Minibinder designs against the metal-sensitive transcriptional regulator from a Chloroflexota bacterium

Target sequence: MPSADATSTPRHPTDPPRAEFRHSYSKDKAQLARRLSRIEGQVRGISRMIERDEYCVDILQQTAALRAAVDALAILVLEDHVQGCVRTAAERGEADAYVQEVLDVVRRTLGRPIRGGARTS

Starting binder sequence: SMSLSELKEELRDILLDHREDYQEDMEEYRRYRRRRRGSDGDGDLDDDAEDNMRDAVEANRNLTNIVMNLA

Computed backbone of the complex, before any changes:
Amino acid sequence: MPSADATSTPRHPTDPPRAEFRHSYSKDKAQLARRLSRIEGQVRGISRMIERDEYCVDILQQTAALRAAVDALAILVLEDHVQGCVRTAAERGEADAYVQEVLDVVRRTLGRPIRGGARTS
Amino acid sequence: SMSLSELKEELRDILLDHREDYQEDMEEYRRYRRRRRGSDGDGDLDDDAEDNMRDAVEANRNLTNIVMNLA
């Protein structure tokens, strides 16, 4: 039987092994990286607009689009967590507590809808 | 306390409200882009902005579907 000393540790003994086989991000990492790259490009574009003294309303429209890009990224990060949370809670009969946690995370992460229909008075 | 079904519906409603915000932002951006067209626009940056808002709508819709289809 192989000893646990060598086969259960990384090649470089001082490096801790990576956390198990990754969390929910490992399948989506390339997609998240592509979205981040586009966000970087948008930031550089806004920087050029400011350097050129472009009209402030034009810049604000770009920042609104950038906020949407950040929201899309956040939603992708949440997807595996949301799916796992609700499934686990349904198996345990505690689904309402877990869905409440997801609701709270969504509210904190995305904030209050600006137009949401019902709250413009 | 709310049932699972009620909590899922509240989460769906909040996500829908956000999705409507992204859709309205995209329509406003298109109107704004049209008013200034041909003078000072950066076509690639404008295309990316519209893509970003469209992506937010799609990501929001996908998450909504995940929430509503869980048993």

All structures and binding changes here are computed predictions, not measurements.

Design 1. Mutating isoleucine 14 to tryptophan and asparagine 62 to lysine flags a large predicted affinity loss against the template, the best design so far (initially the starting binder). Residue 14 moves from target Arg107 to Leu110, and binder His18 loses its hydrogen bond to the target's Gly111 backbone. Residue 62 only grazes target Glu79 either way, so the bulky tryptophan is the likelier cause, though it is not tested alone.

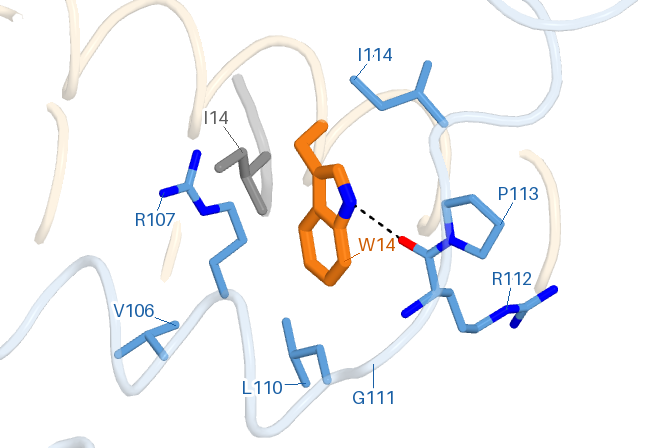
Isoleucine 14 to tryptophan near target Arg107, Leu110 and Gly111, with the old side chain gray, the new one orange and target residues blue. Only one of the repeated predictions is pictured each time, with dashes for its possible hydrogen bonds; only those that persist from model to model count as bonds in the text.

Design 2. Changing leucine 7 to lysine and aspartate 46 to leucine produces much looser predicted binding than the template's. Binder Lys7 gains a salt bridge to target Asp96 and a hydrogen bond to Gln100, but residue 46 loses its hydrogen bond to target Gln62 and leaves the interface. Either mutation could be responsible.

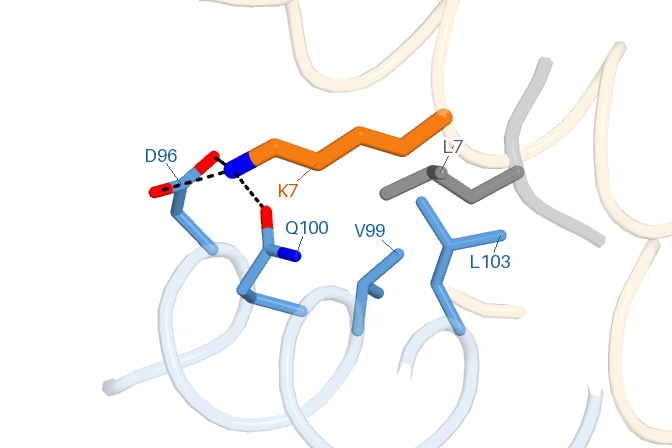
Leucine 7 to lysine, with target Asp96, Val99, Gln100 and Leu103.

Design 3. The leucine 11 to threonine variant underperforms the template in predicted binding. Binder Leu11, on the first helix, rests against target Val102, Leu103 and Val106; threonine gives up Val102 and meets Arg107. A shorter, partly polar side chain probably covers this hydrophobic patch less well.

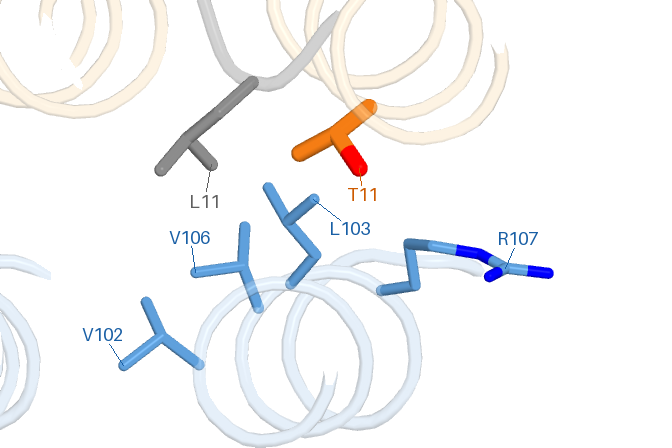
Leucine 11 to threonine, with target Val102, Leu103, Val106 and Arg107.

Design 4. With glutamate 24 to tryptophan, the template is expected to be roughly matched as a binder, and it stays unchanged. Both side chains lie against Arg115 in a target loop, and the larger ring finds no additional partner.

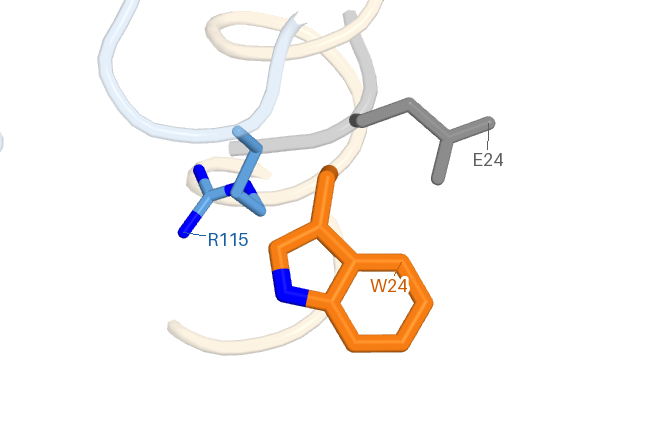
Glutamate 24 to tryptophan beside target Arg115.

Design 5. Asparagine 52 to tryptophan: predicted binding deteriorates sharply versus the template. On the binder's second helix, Asn52 hydrogen-bonds to target Arg38 and touches Ala69. Tryptophan contacts target Arg38, Ala65 and Ala69 and hydrogen-bonds to Gln42, but the whole binder shifts, suggesting that the ring is too large to fit the original arrangement.

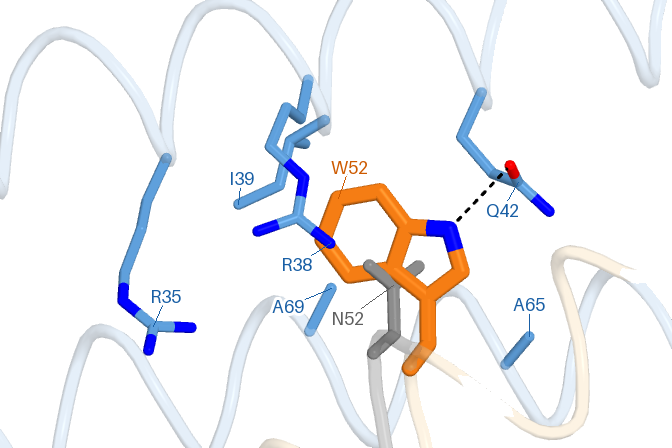
Asparagine 52 to tryptophan, with target Arg38, Gln42, Ala65 and Ala69.

Design 6. Mutating glutamate 10 to arginine and glutamate 28 to aspartate flags a large predicted drop in affinity. The template's glutamates form salt bridges with target Arg107 and Arg115, respectively, and neither replacement keeps a stable contact. Reversing the charge at 10 plausibly adds repulsion, while aspartate at 28 may be too short; their effects are not separated.

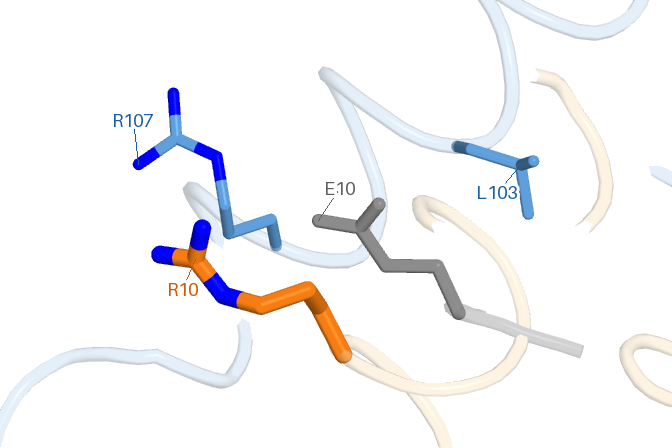
Glutamate 10 to arginine, with target Leu103 and Arg107.

Design 7. Changing aspartate 55 to valine and isoleucine 66 to leucine produces far looser modelled binding than the template's. Valine still touches target Arg35 but cannot keep aspartate's salt bridges to Arg35 and Arg38. Residue 66 retains target Glu79 and Gln83, so the missing charge is the more plausible explanation.

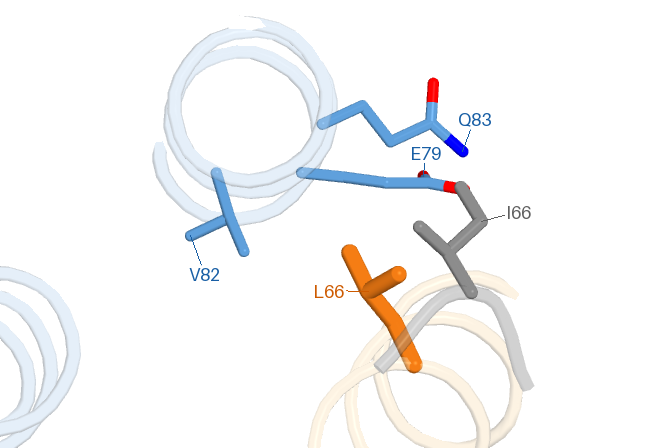
Isoleucine 66 to leucine, with target Glu79, Val82 and Gln83.

Design 8. The variant with leucine 7 to tyrosine and glutamate 24 to glutamine falls short of the template in predicted binding. Residue 7 leaves target Asp96 and Val99 for Gln100, Leu103 and Arg107 and hydrogen-bonds to Asp104, while residue 24 loses target Arg115. The binder also settles differently, which makes the loss hard to assign.

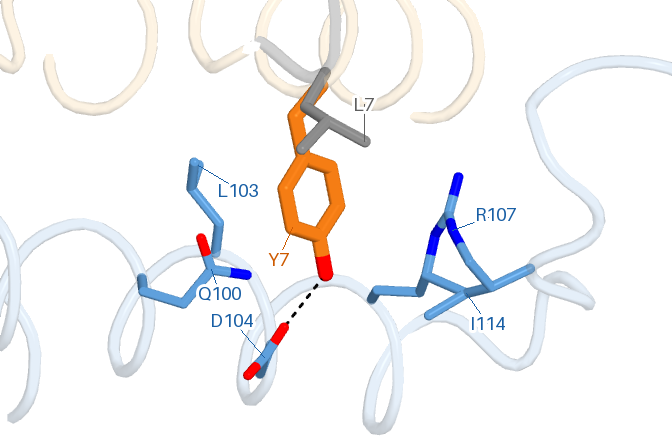
Leucine 7 to tyrosine near target Gln100, Leu103, Asp104 and Arg107, with the old binder overlaid on the new pose.

Design 9. With asparagine 52 to phenylalanine and valine 67 to leucine, the template is predicted to be outperformed as a binder. Binder Phe52 trades the hydrogen bond to target Arg38 for packing against Arg38, Gln42, Ala65 and Ala69, without the shift seen with tryptophan. Binder Leu67 reaches target Val82, Leu103 and Val106, where valine makes no lasting contact. Either or both may help by burying nonpolar surface, and both enter the template.

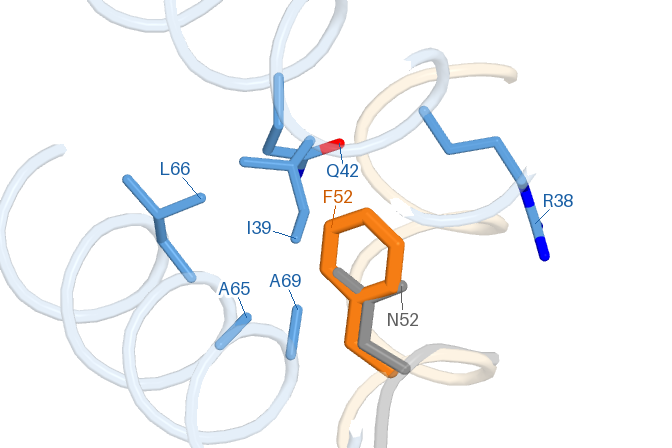
Asparagine 52 to phenylalanine, with target Arg38, Gln42, Ala65 and Ala69.

Design 10. Methionine 53 to phenylalanine: predicted binding improves over the new template. Methionine touches only target Ala65, whereas the ring spreads over Ala64, Ala65 and Ala68. These small side chains probably leave a shallow nonpolar surface that suits a flat ring. The mutation is carried forward.

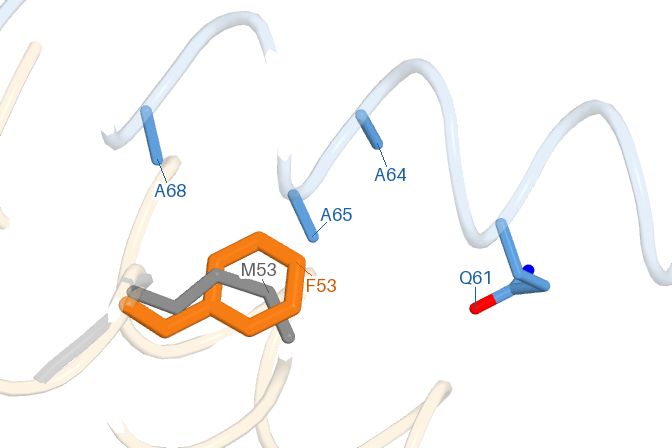
Methionine 53 to phenylalanine, with target Ala64, Ala65 and Ala68.

Design 11. Mutating tyrosine 32 to glutamine and aspartate 48 to glutamine flags little predicted change in affinity, and neither is kept. Residue 32 loses target Val57 but holds Gln61. Residue 48 exchanges its salt bridge with target Arg38 for packing against Arg38 and Gln42, so losses and gains may offset each other.

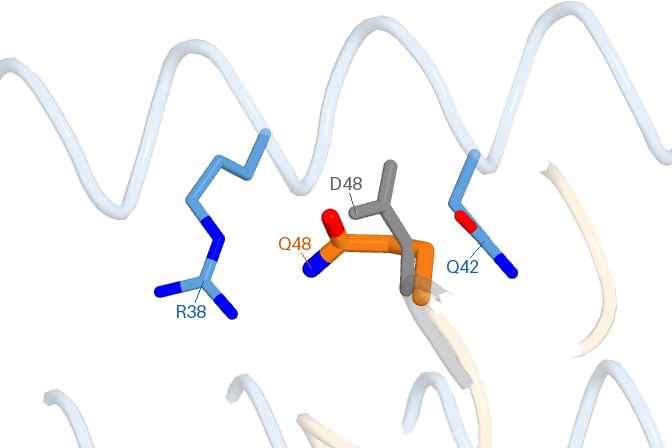
Aspartate 48 to glutamine, with target Arg38 and Gln42.

Design 12. Changing histidine 18 to isoleucine and glutamate 28 to glutamine produces predicted binding about equivalent to that of the template, which is retained. Residue 18 swaps one hydrophobic partner, target Ile114, for another, Leu110. Residue 28 loses the hydrogen bond to target Gln61 that it makes in the current template, with no evident net cost.

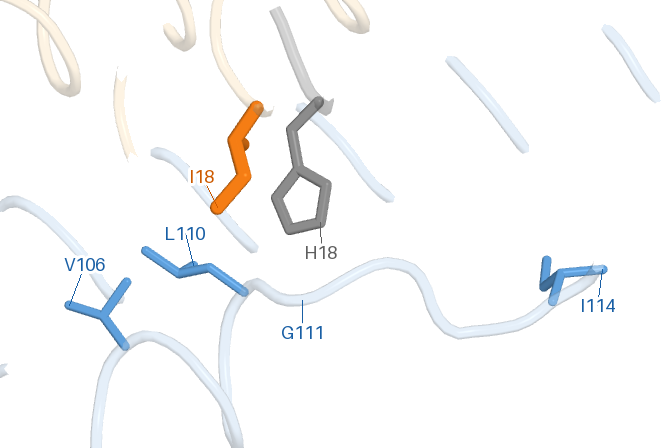
Histidine 18 to isoleucine, with target Leu110 and Ile114.

Design 13. The variant with leucine 4 to phenylalanine and leucine 7 to lysine underperforms the template in computed binding. Binder Phe4 settles on target Ala95, Asp96 and Val99, where leucine makes only glancing contact with the target. Binder Lys7 again pairs with target Asp96, but gives up the current template's contacts with Asp104 and Arg107. The backbone of binder Met2 also loses its hydrogen bond to target Gln100. The new contacts apparently do not repay those displaced.

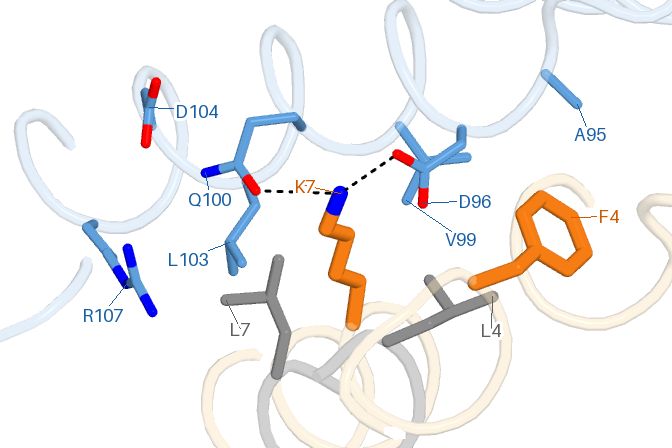
Leucine 7 to lysine and leucine 4 to phenylalanine, with target Ala95, Asp96, Val99 and Gln100.

Design 14. With tyrosine 32 to phenylalanine and leucine 63 to phenylalanine, the template is expected to be about equalled as a binder, and it stays. Residue 32 keeps target Val57 and Gln61 without its hydroxyl. Residue 63 holds target Ile75 and Glu79 and adds Leu78, Val82 and Val106. The contacts do not explain why this brings no gain.

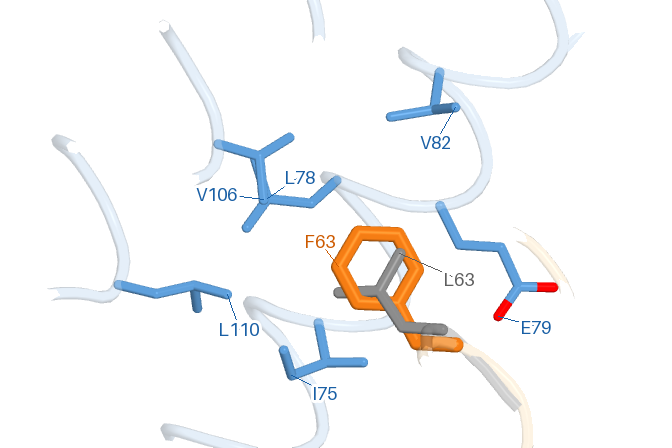
Leucine 63 to phenylalanine, with target Ile75, Leu78, Glu79, Val82 and Val106.

Design 15. Glutamate 28 to arginine: predicted binding holds steady versus the template, which keeps glutamate. Arginine lies against target Gln61 instead of hydrogen-bonding to it. Tolerance of a charge reversal suggests that this template depends little on an acid here.

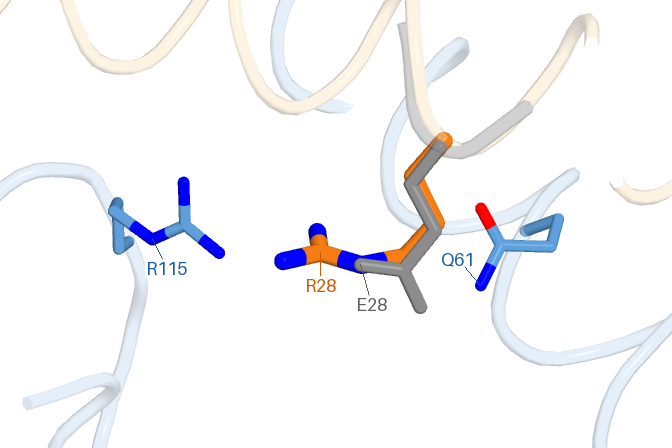
Glutamate 28 to arginine, with target Gln61 and Arg115.

Design 16. Mutating leucine 11 to isoleucine and aspartate 21 to tryptophan flags essentially unchanged predicted affinity, and neither is adopted. Isoleucine preserves the contacts with target Leu103, Val106 and Arg107 and, unlike threonine, retains leucine's size and hydrophobicity. Tryptophan stays against target Arg115, although the salt bridge is gone.

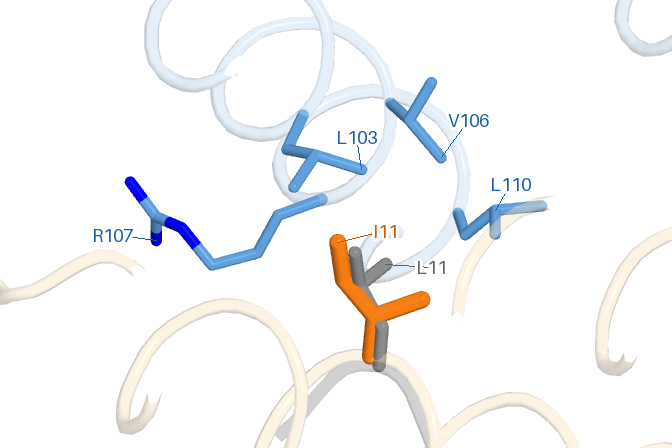
Leucine 11 to isoleucine, with target Leu103, Val106 and Arg107.

Design 17. Changing aspartate 51 to glutamate produces much the same modelled binding as the template, which keeps aspartate. Either acid forms a salt bridge with target Arg38, so the extra length seems immaterial.

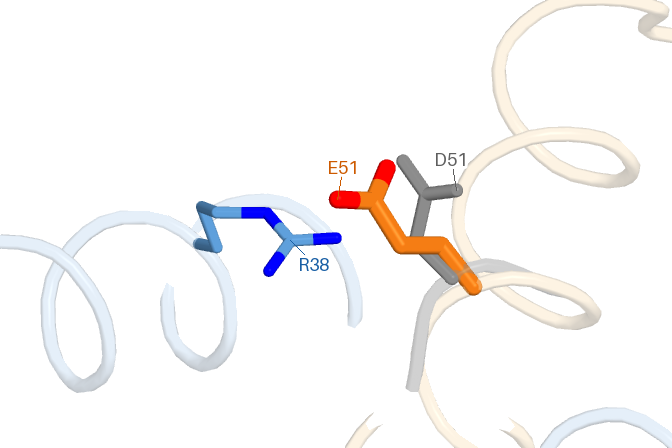
Aspartate 51 to glutamate beside target Arg38.

Design 18. The alanine 71 to glutamine variant parallels the template in predicted binding and is not carried forward. At the binder's C-terminus, alanine has no stable partner and glutamine only brushes target Asp96, probably too lightly to matter.

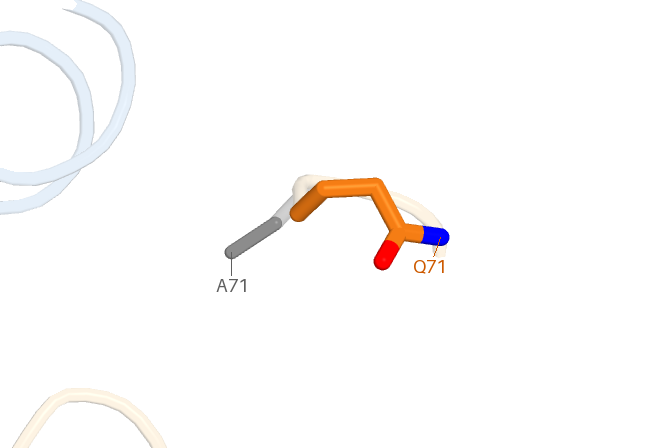
Alanine 71 to glutamine, with no target residue close enough to draw.

Design 19. Tyrosine 29 to glutamate and phenylalanine 52 to tyrosine: predicted binding deteriorates greatly versus the template. Binder Tyr29 lies against target Gln61, hydrogen-bonds to it through the backbone and also bonds to Gln62; glutamate hardly reaches Gln61. Binder Tyr52 keeps phenylalanine's partners, while the salt bridge from binder Asp42 to target Arg48 disappears. Losing Tyr29 is a plausible cause, but the added hydroxyl at 52 may also contribute.

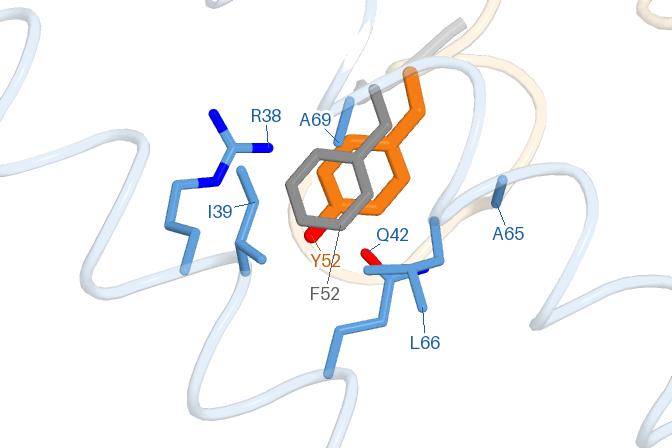
Phenylalanine 52 to tyrosine, with target Arg38, Gln42, Ala65 and Ala69.

The best overall is design 10, which carries asparagine 52 to phenylalanine, methionine 53 to phenylalanine and valine 67 to leucine. It is predicted to bind better than the starting binder, and its interface is modelled with confidence.

Final binder sequence: SMSLSELKEELRDILLDHREDYQEDMEEYRRYRRRRRGSDGDGDLDDDAEDFFRDAVEANRNLTNILMNLA

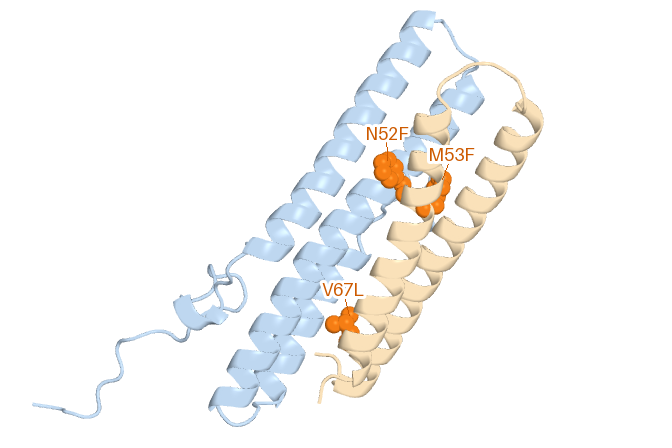
The final complex, with the target pale blue, the binder pale orange and side chains that differ from the start as orange spheres.

Against this target, the predictions favor well-sized hydrophobic side chains on the binder's second helix. Phe53 covers the target's Ala64, Ala65 and Ala68 and is the only gain shown in isolation. Binder Phe52, between target Arg38 and Ala69, and Leu67, against target Val82, Leu103 and Val106, are favored as a pair. On the first helix, position 11 suits leucine or isoleucine, and leucine is the safest choice at 7, where lysine and tyrosine appear only in unfavorable double mutants.

Around this packing, the predictions favor keeping binder Glu10 opposite target Arg107, binder Asp55 opposite target Arg35 and Arg38, and binder Tyr29 against target Gln61 and Gln62, although each inference rests on paired mutations. Binder positions 24, 28, 51 and 71 tolerate the single changes tried, with no gain. The predictions argue against tryptophan at 52, threonine at 11 and, less certainly, tryptophan at 14 or leucine at 46. They also caution against adding bulk simply to touch more of the target, especially when it moves the binder.